The target is a cupin domain-containing protein from Micrococcales.

Target sequence: MNIEPVLPTTKNPPERFAGDVWLDPIAMPHEEGQTMVVATVRFAPGARTAWHSHEYGQYLRVTQGIGRFGTRDGKIIEVHPGQTLYTPPGEEHWHAAAPGCFMEHIAMLQNGEDPSTLQRARHPRLRPRREGHGSP

Starting nanobody, numbered sequentially along the chain: QVQLVESGGGLVQAGGSLRLSCAASGSIRSAVFLGWYRQAPGKQRELVAAIIVGLFTDYADSVKGRFTLSRDNAKNTVYLQMNSLKPEDTAVYYCNVEYRDEYWGQGTQVTVSS

In silico complex, binder last:
């Protein structure tokens, strides 16, 4: 057994997210047949992901701040530190920090050989306050 | 230390297809970034497609819907399937893989004639 090395932080692709989001790997597969991926995901205030889904579903544990998570049917769930959200396989969703809040969650999932593709949303994204100081 | 060898570049007519391969000398399963960049003459290097933290695959807007990134963990190989090629896709394509350290291939030329 070994202590895992610290892995590099990855910043979100700028055209797929509103605002700034950082991903810090916690666990990546080592051996053939392993599929577990765990990462810390940190959201600046007002930041959010694009719509996406995961083939085997995903657990999201909020560790700091307040999260908001939405599905295609218009449901929005507010999640607080210590709570864990489960997204079923194939369910499209987005993650965001609640308005005016930082948010951090752990993402835990099984990863296939072809990870989920971030969608180029036709959906409205909340614009950064600096650009228009208001939602579209 | 990981070595990356690109292959599959060449000359192709507009509307054609090419498949780029990047063979790694070590496991790609644990990489936190697997991707392809390109650089056209006189242009800055740009990201084309990437697998990010094993969570997401992302594409540049200019290639989305035409290019598909995939990998074969058993062969330690990353692929870029390029369809509906345009003259604007002409560039040197570089494979990039990051673990703790970042590794680059030497590049493969793709030329799309009109």
């Amino acid at each position: 057994m070994n202590i895992e090395p610290v892995l590099p932080t990855t910043k979100n692709p700028p055209e797929r997210f509103a605002g700034d989001v950082w991903l810090d790997p916690i666990a990546m597969p080592h051996e053939e047949g392993q599929t577990m991926v765990v990462a810390t995901v940190r959201f600046a205030p007002g930041a959010r992901t694009a719509w996406h889904s995961h083939e085997y579903g995903q657990y999201l544990r909020v560790t700091q701040g307040i999260g908001r998570f939405g599905t295609r049917d218009g449901k929005i769930i507010e999640v607080h530190p210590g709570q864990t959200l489960y997204t079923p396989p194939g369910e499209e969703h987005w993650h965001a920090a609640a308005p005016g809040c930082f948010m951090e969650h752990i993402a835990m999932l099984q990863n296939g050989e072809d990870p989920s593709t971030l969608q180029r949303a036709r959906h409205p994204r909340l614009r950064p306050r600096r650009e228009g100081h208001g939602s579209p | 230390q990981v070595q990356l060898v690109e292959s599959g570049g060449g000359l192709v007519q507009a509307g054609g297809s090419l498949r780029l391969s990047c063979a790694a000398s070590g496991s790609i399963r644990s990489a936190v970034f697997l991707g392809w960049y390109r650089q056209a003459p006189g242009k800055q290097r740009e990201l084309v497609a990437a697998i990010i933290v094993g969570l997401f695959t992302d594409y540049a807007d200019s290639v989305k819907g035409r290019f598909t990134l995939s990998r074969d963990n058993a062969k330690n190989t990353v692929y870029l399937q390029m369809n509906s090629l345009k003259p604007e896709d002409t560039a040197v394509y570089y494979c990039n893989v990051e673990y703790r350290d970042e590794y680059w291939g030497q590049g493969t030329q793709v030329t799309v004639s009109s």

Every structure and binding effect described here is computed, not measured.

## Trial 1: position 56

What's p.Phe56Ile likely to do to binding? Likely nothing. In the binder's CDR2 loop, Phe56 rests against target His52, His54 and Leu118, whereas isoleucine meets target Phe17. One hydrophobic contact may make up for the others. The starting design remains the template, the best so far, on which changes are made.

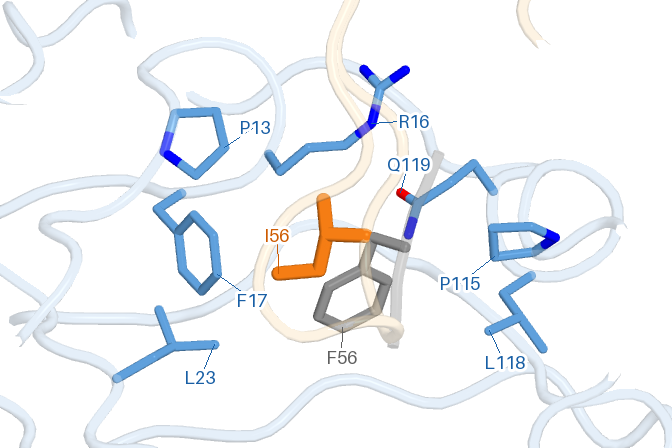
The p.Phe56Ile site, with the old side chain gray, the new one orange and target residues, including Phe17 and Leu118, blue. Only one of the repeated predictions is pictured each time, with dashes for its possible hydrogen bonds; the text follows the consensus of the predictions, so the two can differ.

## Trial 2: CDR2 and CDR3

Does the p.Ile52Ser/p.Val53Tyr/p.Phe56Gln/p.Arg100Met variant show enhanced affinity over the template? No, predicted affinity is greatly diminished. The model cannot place this variant reliably. Making three hydrophobic CDR2 side chains more polar may spoil their packing, but no single change can be blamed.

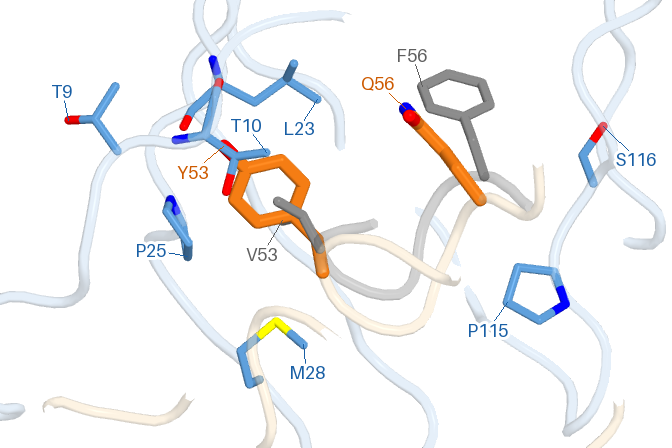
Changes p.Phe56Gln and p.Val53Tyr, laid onto the template's pose, with target Thr10, Leu23 and Pro25.

## Trial 3: position 100

What happens to binding when the binder carries p.Arg100His? It probably stays level. In CDR3, Arg100 lies against target Pro5; histidine instead touches target Leu7 and hydrogen-bonds to the Val6 backbone. The trade appears even, and arginine stays.

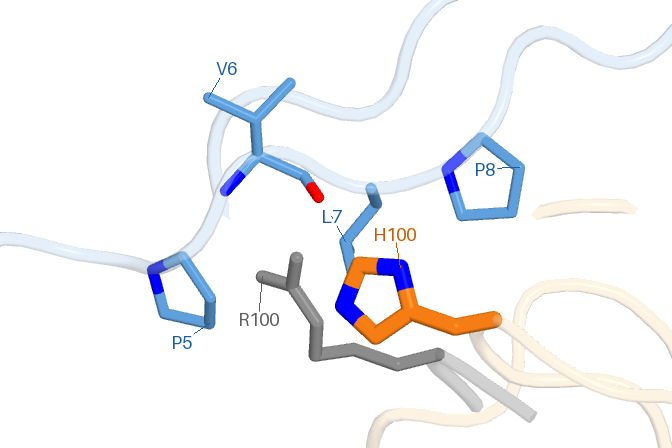
The p.Arg100His site beside target Pro5, Val6 and Leu7.

## Trial 4: positions 52, 55, 59 and 100

How does binding shift, if at all, with p.Ile52Leu/p.Leu55Phe/p.Tyr59Phe/p.Arg100Pro? It shifts sharply downward in the prediction. The template's Ile52 meets target Thr10 and Pro13, and its Leu55 meets target Val37 and Leu109. Reshaping them might disturb the fit, but no dependable complex emerges to show how.

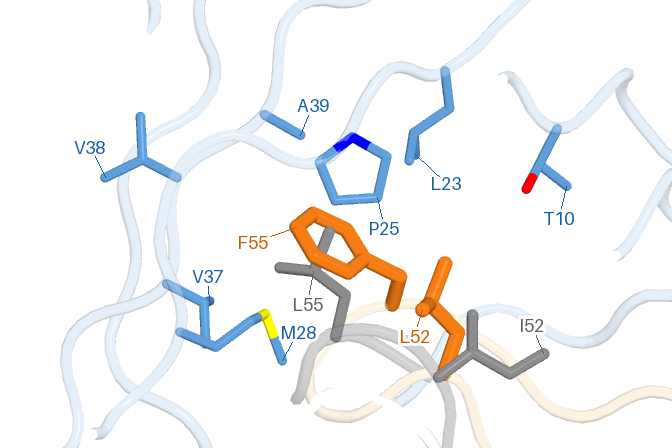
Changes p.Leu55Phe and p.Ile52Leu, with target Thr10, Leu23 and Val37.

## Trial 5: all three loops

What's p.Val32Gly/p.Thr57Ile/p.Glu98Phe/p.Glu102Ser likely to do to binding? Likely diminish it. Glycine removes the CDR1 side chain that covers target Leu7, Pro8 and Pro25. That is a plausible cost, though the variant's placement is too uncertain to tell.

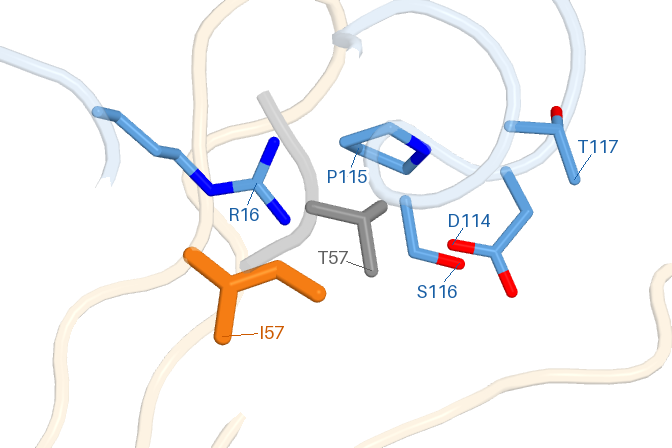
The p.Thr57Ile site near target Pro115, Ser116 and Thr117.

## Trial 6: positions 33 and 56

Does p.Phe33Asn/p.Phe56Trp enhance affinity over the template? Yes, predicted affinity is greatly enhanced. Binder Phe33 has no steady partner, whereas asparagine hydrogen-bonds to target Thr10. Binder Trp56 keeps contact with target His52 and Leu118, reaches Phe17 and Leu23, and hydrogen-bonds to His52. The larger ring plausibly covers more hydrophobic surface, but either change could drive the gain. Both enter the template.

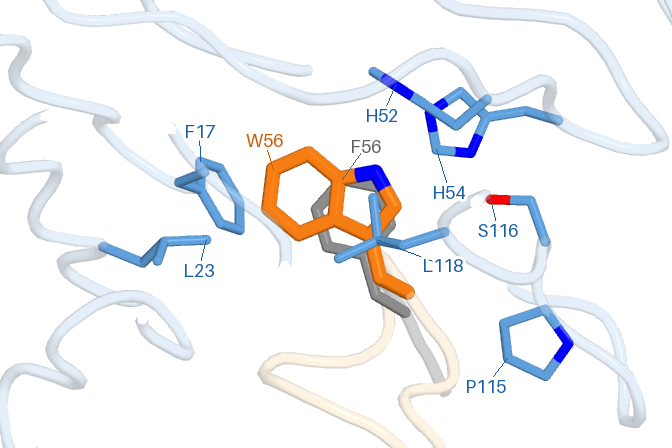
The p.Phe56Trp site among target Phe17, Leu23, His52 and Leu118.

## Trial 7: position 58

What happens to binding with p.Asp58Asn? It probably stays level. Binder Asp58 forms a salt bridge with target Arg16; neutral asparagine offers a hydrogen bond instead and still touches target Pro13. The charge seems dispensable, but the template is unchanged.

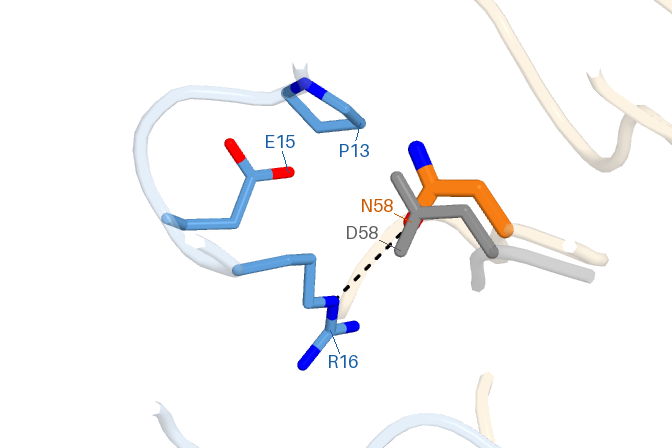
The p.Asp58Asn site with target Pro13, Glu15 and Arg16.

## Trial 8: positions 33 and 58

Can you tell how binding shifts, if at all, with p.Asn33Phe/p.Asp58Asn? Predicted binding shifts far downward, with no trustworthy bound arrangement. Since p.Asp58Asn alone is neutral, restoring phenylalanine is the likely cause: its bulky ring cannot hydrogen-bond to target Thr10 and may fit poorly.

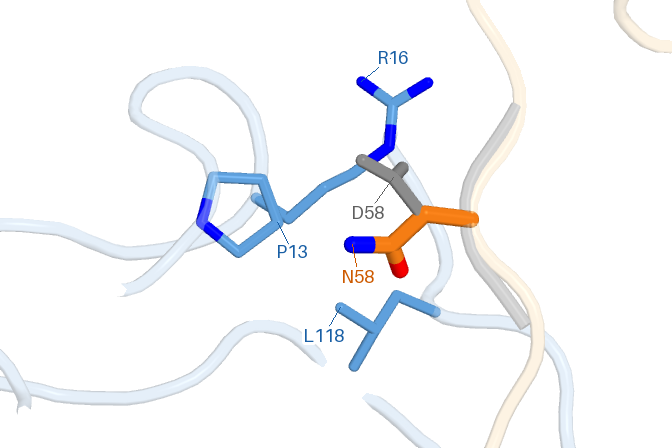
Change p.Asp58Asn, laid onto the template's pose, with target Pro13, Arg16 and Leu118.

## Trial 9: along CDR2

What's p.Ile51Leu/p.Gly54Val/p.Thr57Ile/p.Asp58Glu likely to do to binding? Likely diminish it. Binder Leu51 still touches target Pro115, and the new valine meets target Val37 and Asn111. However, binder position 57 loses backbone hydrogen bonds with target Ser116 and Leu118, and the longer glutamate misses the salt bridge to target Arg16. These polar losses may outweigh the added packing.

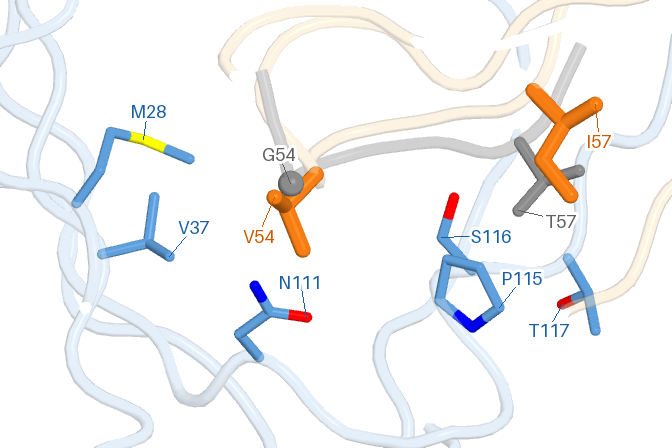
Changes p.Gly54Val and p.Thr57Ile, with target Val37, Asn111 and Pro115.

## Trial 10: position 53

Does the p.Val53Leu variant show enhanced affinity over the template? Yes, modelled affinity is enhanced. Leucine retains valine's contacts with target Leu23 and Pro25, extends to Met28, and gains a backbone hydrogen bond to target Asn111. The longer side chain probably fills this hydrophobic patch better. It joins the template, even though binder Asn33 and Trp56 lose their hydrogen bonds.

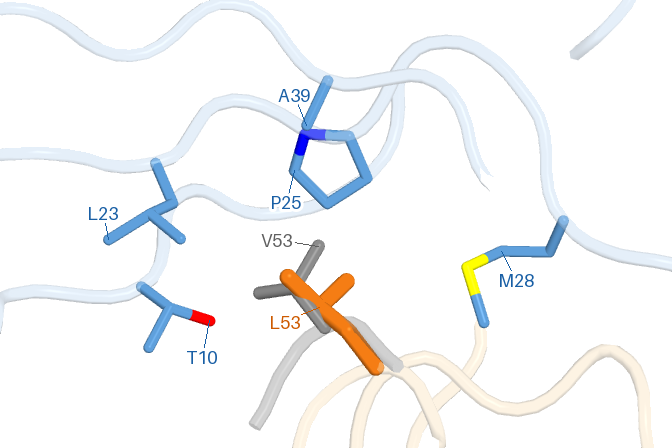
The p.Val53Leu site against target Leu23, Pro25 and Met28.

## Trial 11: position 27

What happens to binding when the binder carries p.Ser27Ala? It probably stays level. Ser27, in CDR1, only grazes target His30, and alanine has no lasting contact. This position seems peripheral, and serine stays.

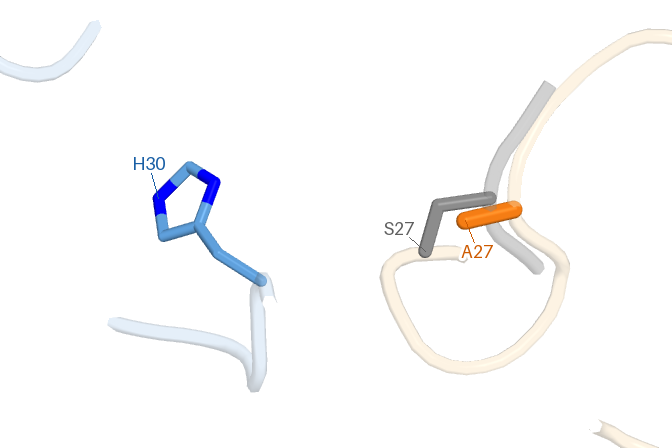
The p.Ser27Ala site near target His30.

## Trial 12: position 100 again

Which way does binding shift, if at all, with p.Arg100Ile? It isn't expected to shift. Both side chains lean on target Pro5, suggesting that this contact needs no positive charge. The template keeps arginine.

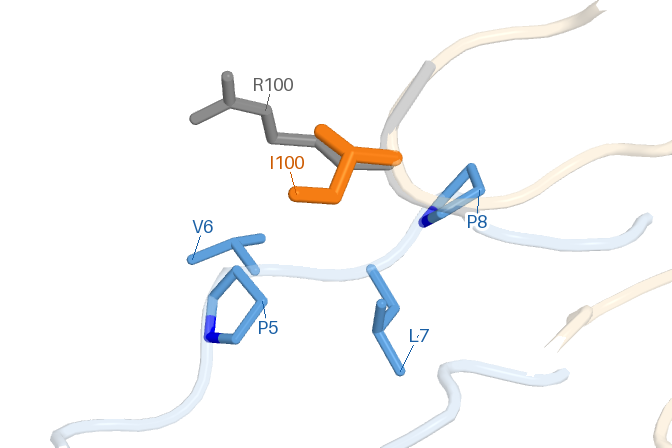
The p.Arg100Ile site beside target Pro5, Leu7 and Pro8.

## Trial 13: positions 31, 51, 55 and 100

What's p.Ala31Pro/p.Ile51Phe/p.Leu55Phe/p.Arg100Gly likely to do to binding? Likely diminish it greatly. Binder Phe55 spreads over target Leu23, Val37, Ala39, Ala107 and Leu109, but the nanobody sits differently. Its Phe51 trades target Pro115 for Asn111, and its Gly100 loses target Pro5. Richer contacts at one position need not mean a better interface.

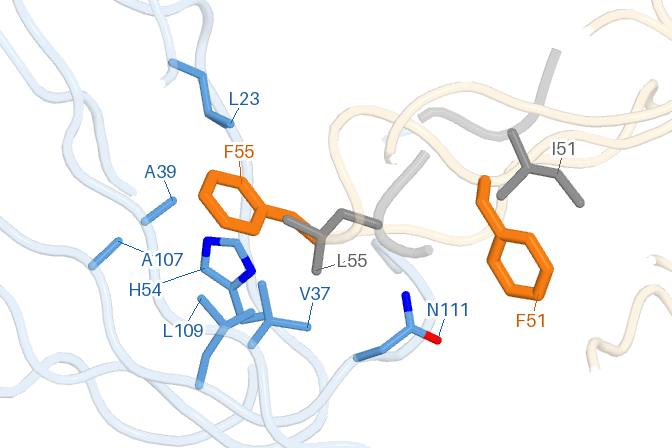
Changes p.Leu55Phe and p.Ile51Phe, with target Val37, Leu109 and Asn111.

## Trial 14: positions 32, 52, 53 and 98

Does p.Val32Ile/p.Ile52Val/p.Leu53Asn/p.Glu98Gly enhance affinity over the template? No, computed affinity is greatly diminished. Binder Asn53 hydrogen-bonds to target Thr10 but gives up Pro25 and Met28. Binder Ile32 holds only target Leu7, and the glycine loses target Pro8. Together, the changes probably leave too much hydrophobic surface uncovered.

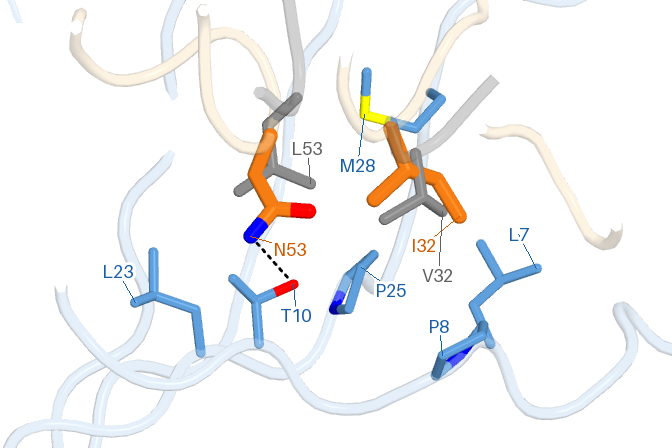
Changes p.Leu53Asn and p.Val32Ile, with target Leu7, Thr10 and Pro25.

## Trial 15: CDR1 and CDR2

What happens to binding with p.Val32Phe/p.Gly54Tyr/p.Leu55Ile/p.Asp58Asn? It probably improves. Binder Phe32 adds target Met28 to valine's contacts. Where glycine only skims the surface, binder Tyr54 lies on target Met28, Pro29 and Val37. Binder Ile55 also picks up target Val37, while binder Asn58 hydrogen-bonds to target Glu15 and Arg16, removing a negative charge beside Glu15. Broader packing and less repulsion may both help, although p.Asp58Asn alone is neutral on an earlier template. All four enter the template.

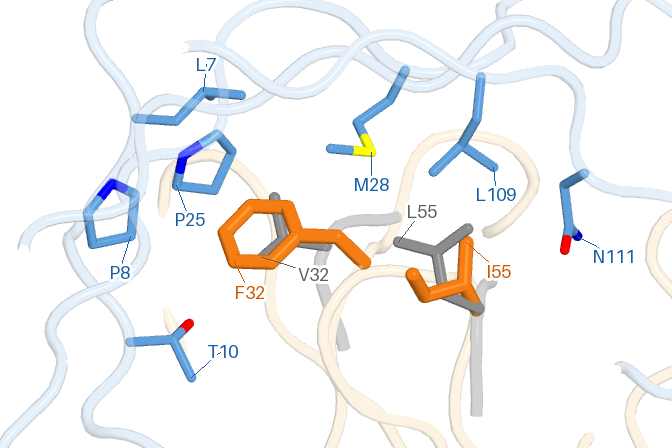
Changes p.Val32Phe and p.Leu55Ile, with target Leu7, Pro25, Met28 and Leu109.

## Trial 16: positions 52, 53, 54 and 59

Can you tell how binding shifts, if at all, with p.Ile52Leu/p.Leu53Phe/p.Tyr54Trp/p.Tyr59Trp? The prediction shifts steeply downward. The template's Leu53 and Tyr54 already meet target Leu23, Pro25, Met28 and Val37, so larger rings may crowd the site. Without a reliable model of the complex, that remains a guess.

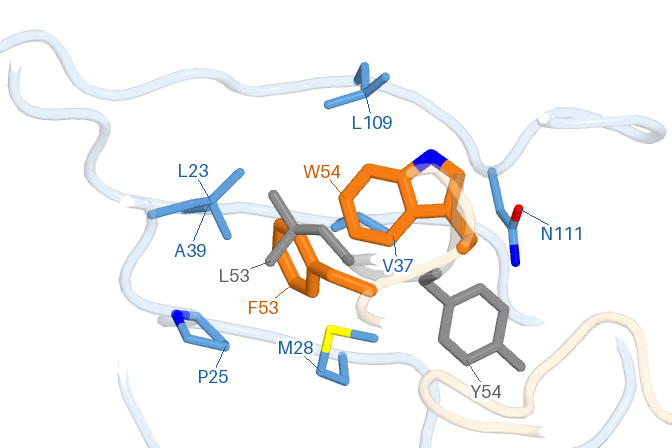
Changes p.Tyr54Trp and p.Leu53Phe, with target Leu23, Pro25, Met28 and Val37.

## Trial 17: position 33

What's p.Asn33Gln likely to do to binding? Likely diminish it greatly. Glutamine carries the same amide one carbon farther out, yet loses the hydrogen bond to target Thr10. The binder shifts, and its Ser30 loses hydrogen bonds to target Pro29 and His30. Because trial 10 improves without the Thr10 bond, asparagine's compact fit may matter as much as the bond itself.

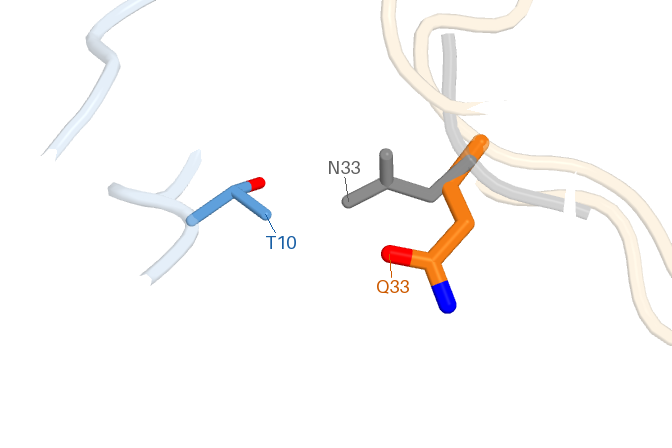
The p.Asn33Gln site with target Thr10.

## What the predictions favor

The best design carries p.Val32Phe/p.Phe33Asn/p.Val53Leu/p.Gly54Tyr/p.Leu55Ile/p.Phe56Trp/p.Asp58Asn. Its interface is confidently modelled, and its predicted binding is far better than the starting nanobody's.

Its sequence: QVQLVESGGGLVQAGGSLRLSCAASGSIRSAFNLGWYRQAPGKQRELVAAIILYIWTNYADSVKGRFTLSRDNAKNTVYLQMNSLKPEDTAVYYCNVEYRDEYWGQGTQVTVSS

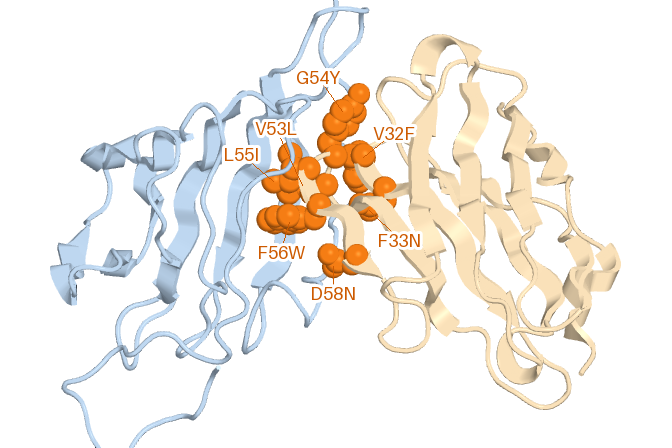
The whole final complex, with the target pale blue, the binder pale orange and side chains that differ from the start as orange spheres.

The predictions favor an interface carried by CDR1 and CDR2, with a hydrophobic center. On the binder, that means an aromatic ring at 32 over target Leu7, Pro8, Pro25 and Met28, and leucine at 53 against target Leu23, Pro25 and Ala39. Tyrosine at 54 and an aliphatic residue at 55 meet target Val37, while tryptophan at 56 covers target Arg16, Phe17 and Leu23. Of these, only leucine's benefit is shown in isolation.

Short polar side chains complete the fit: asparagine at binder position 33, facing target Thr10, and asparagine or aspartate at 58, facing target Arg16. Binder positions 27 and 100 tolerate the single changes tried.

The predictions disfavor glutamine or phenylalanine at binder position 33. Less certainly, since the changes come in groups, they also disfavor a polar or aromatic residue at 53, phenylalanine at 55, and replacing binder Ile52, Thr57 or Glu98.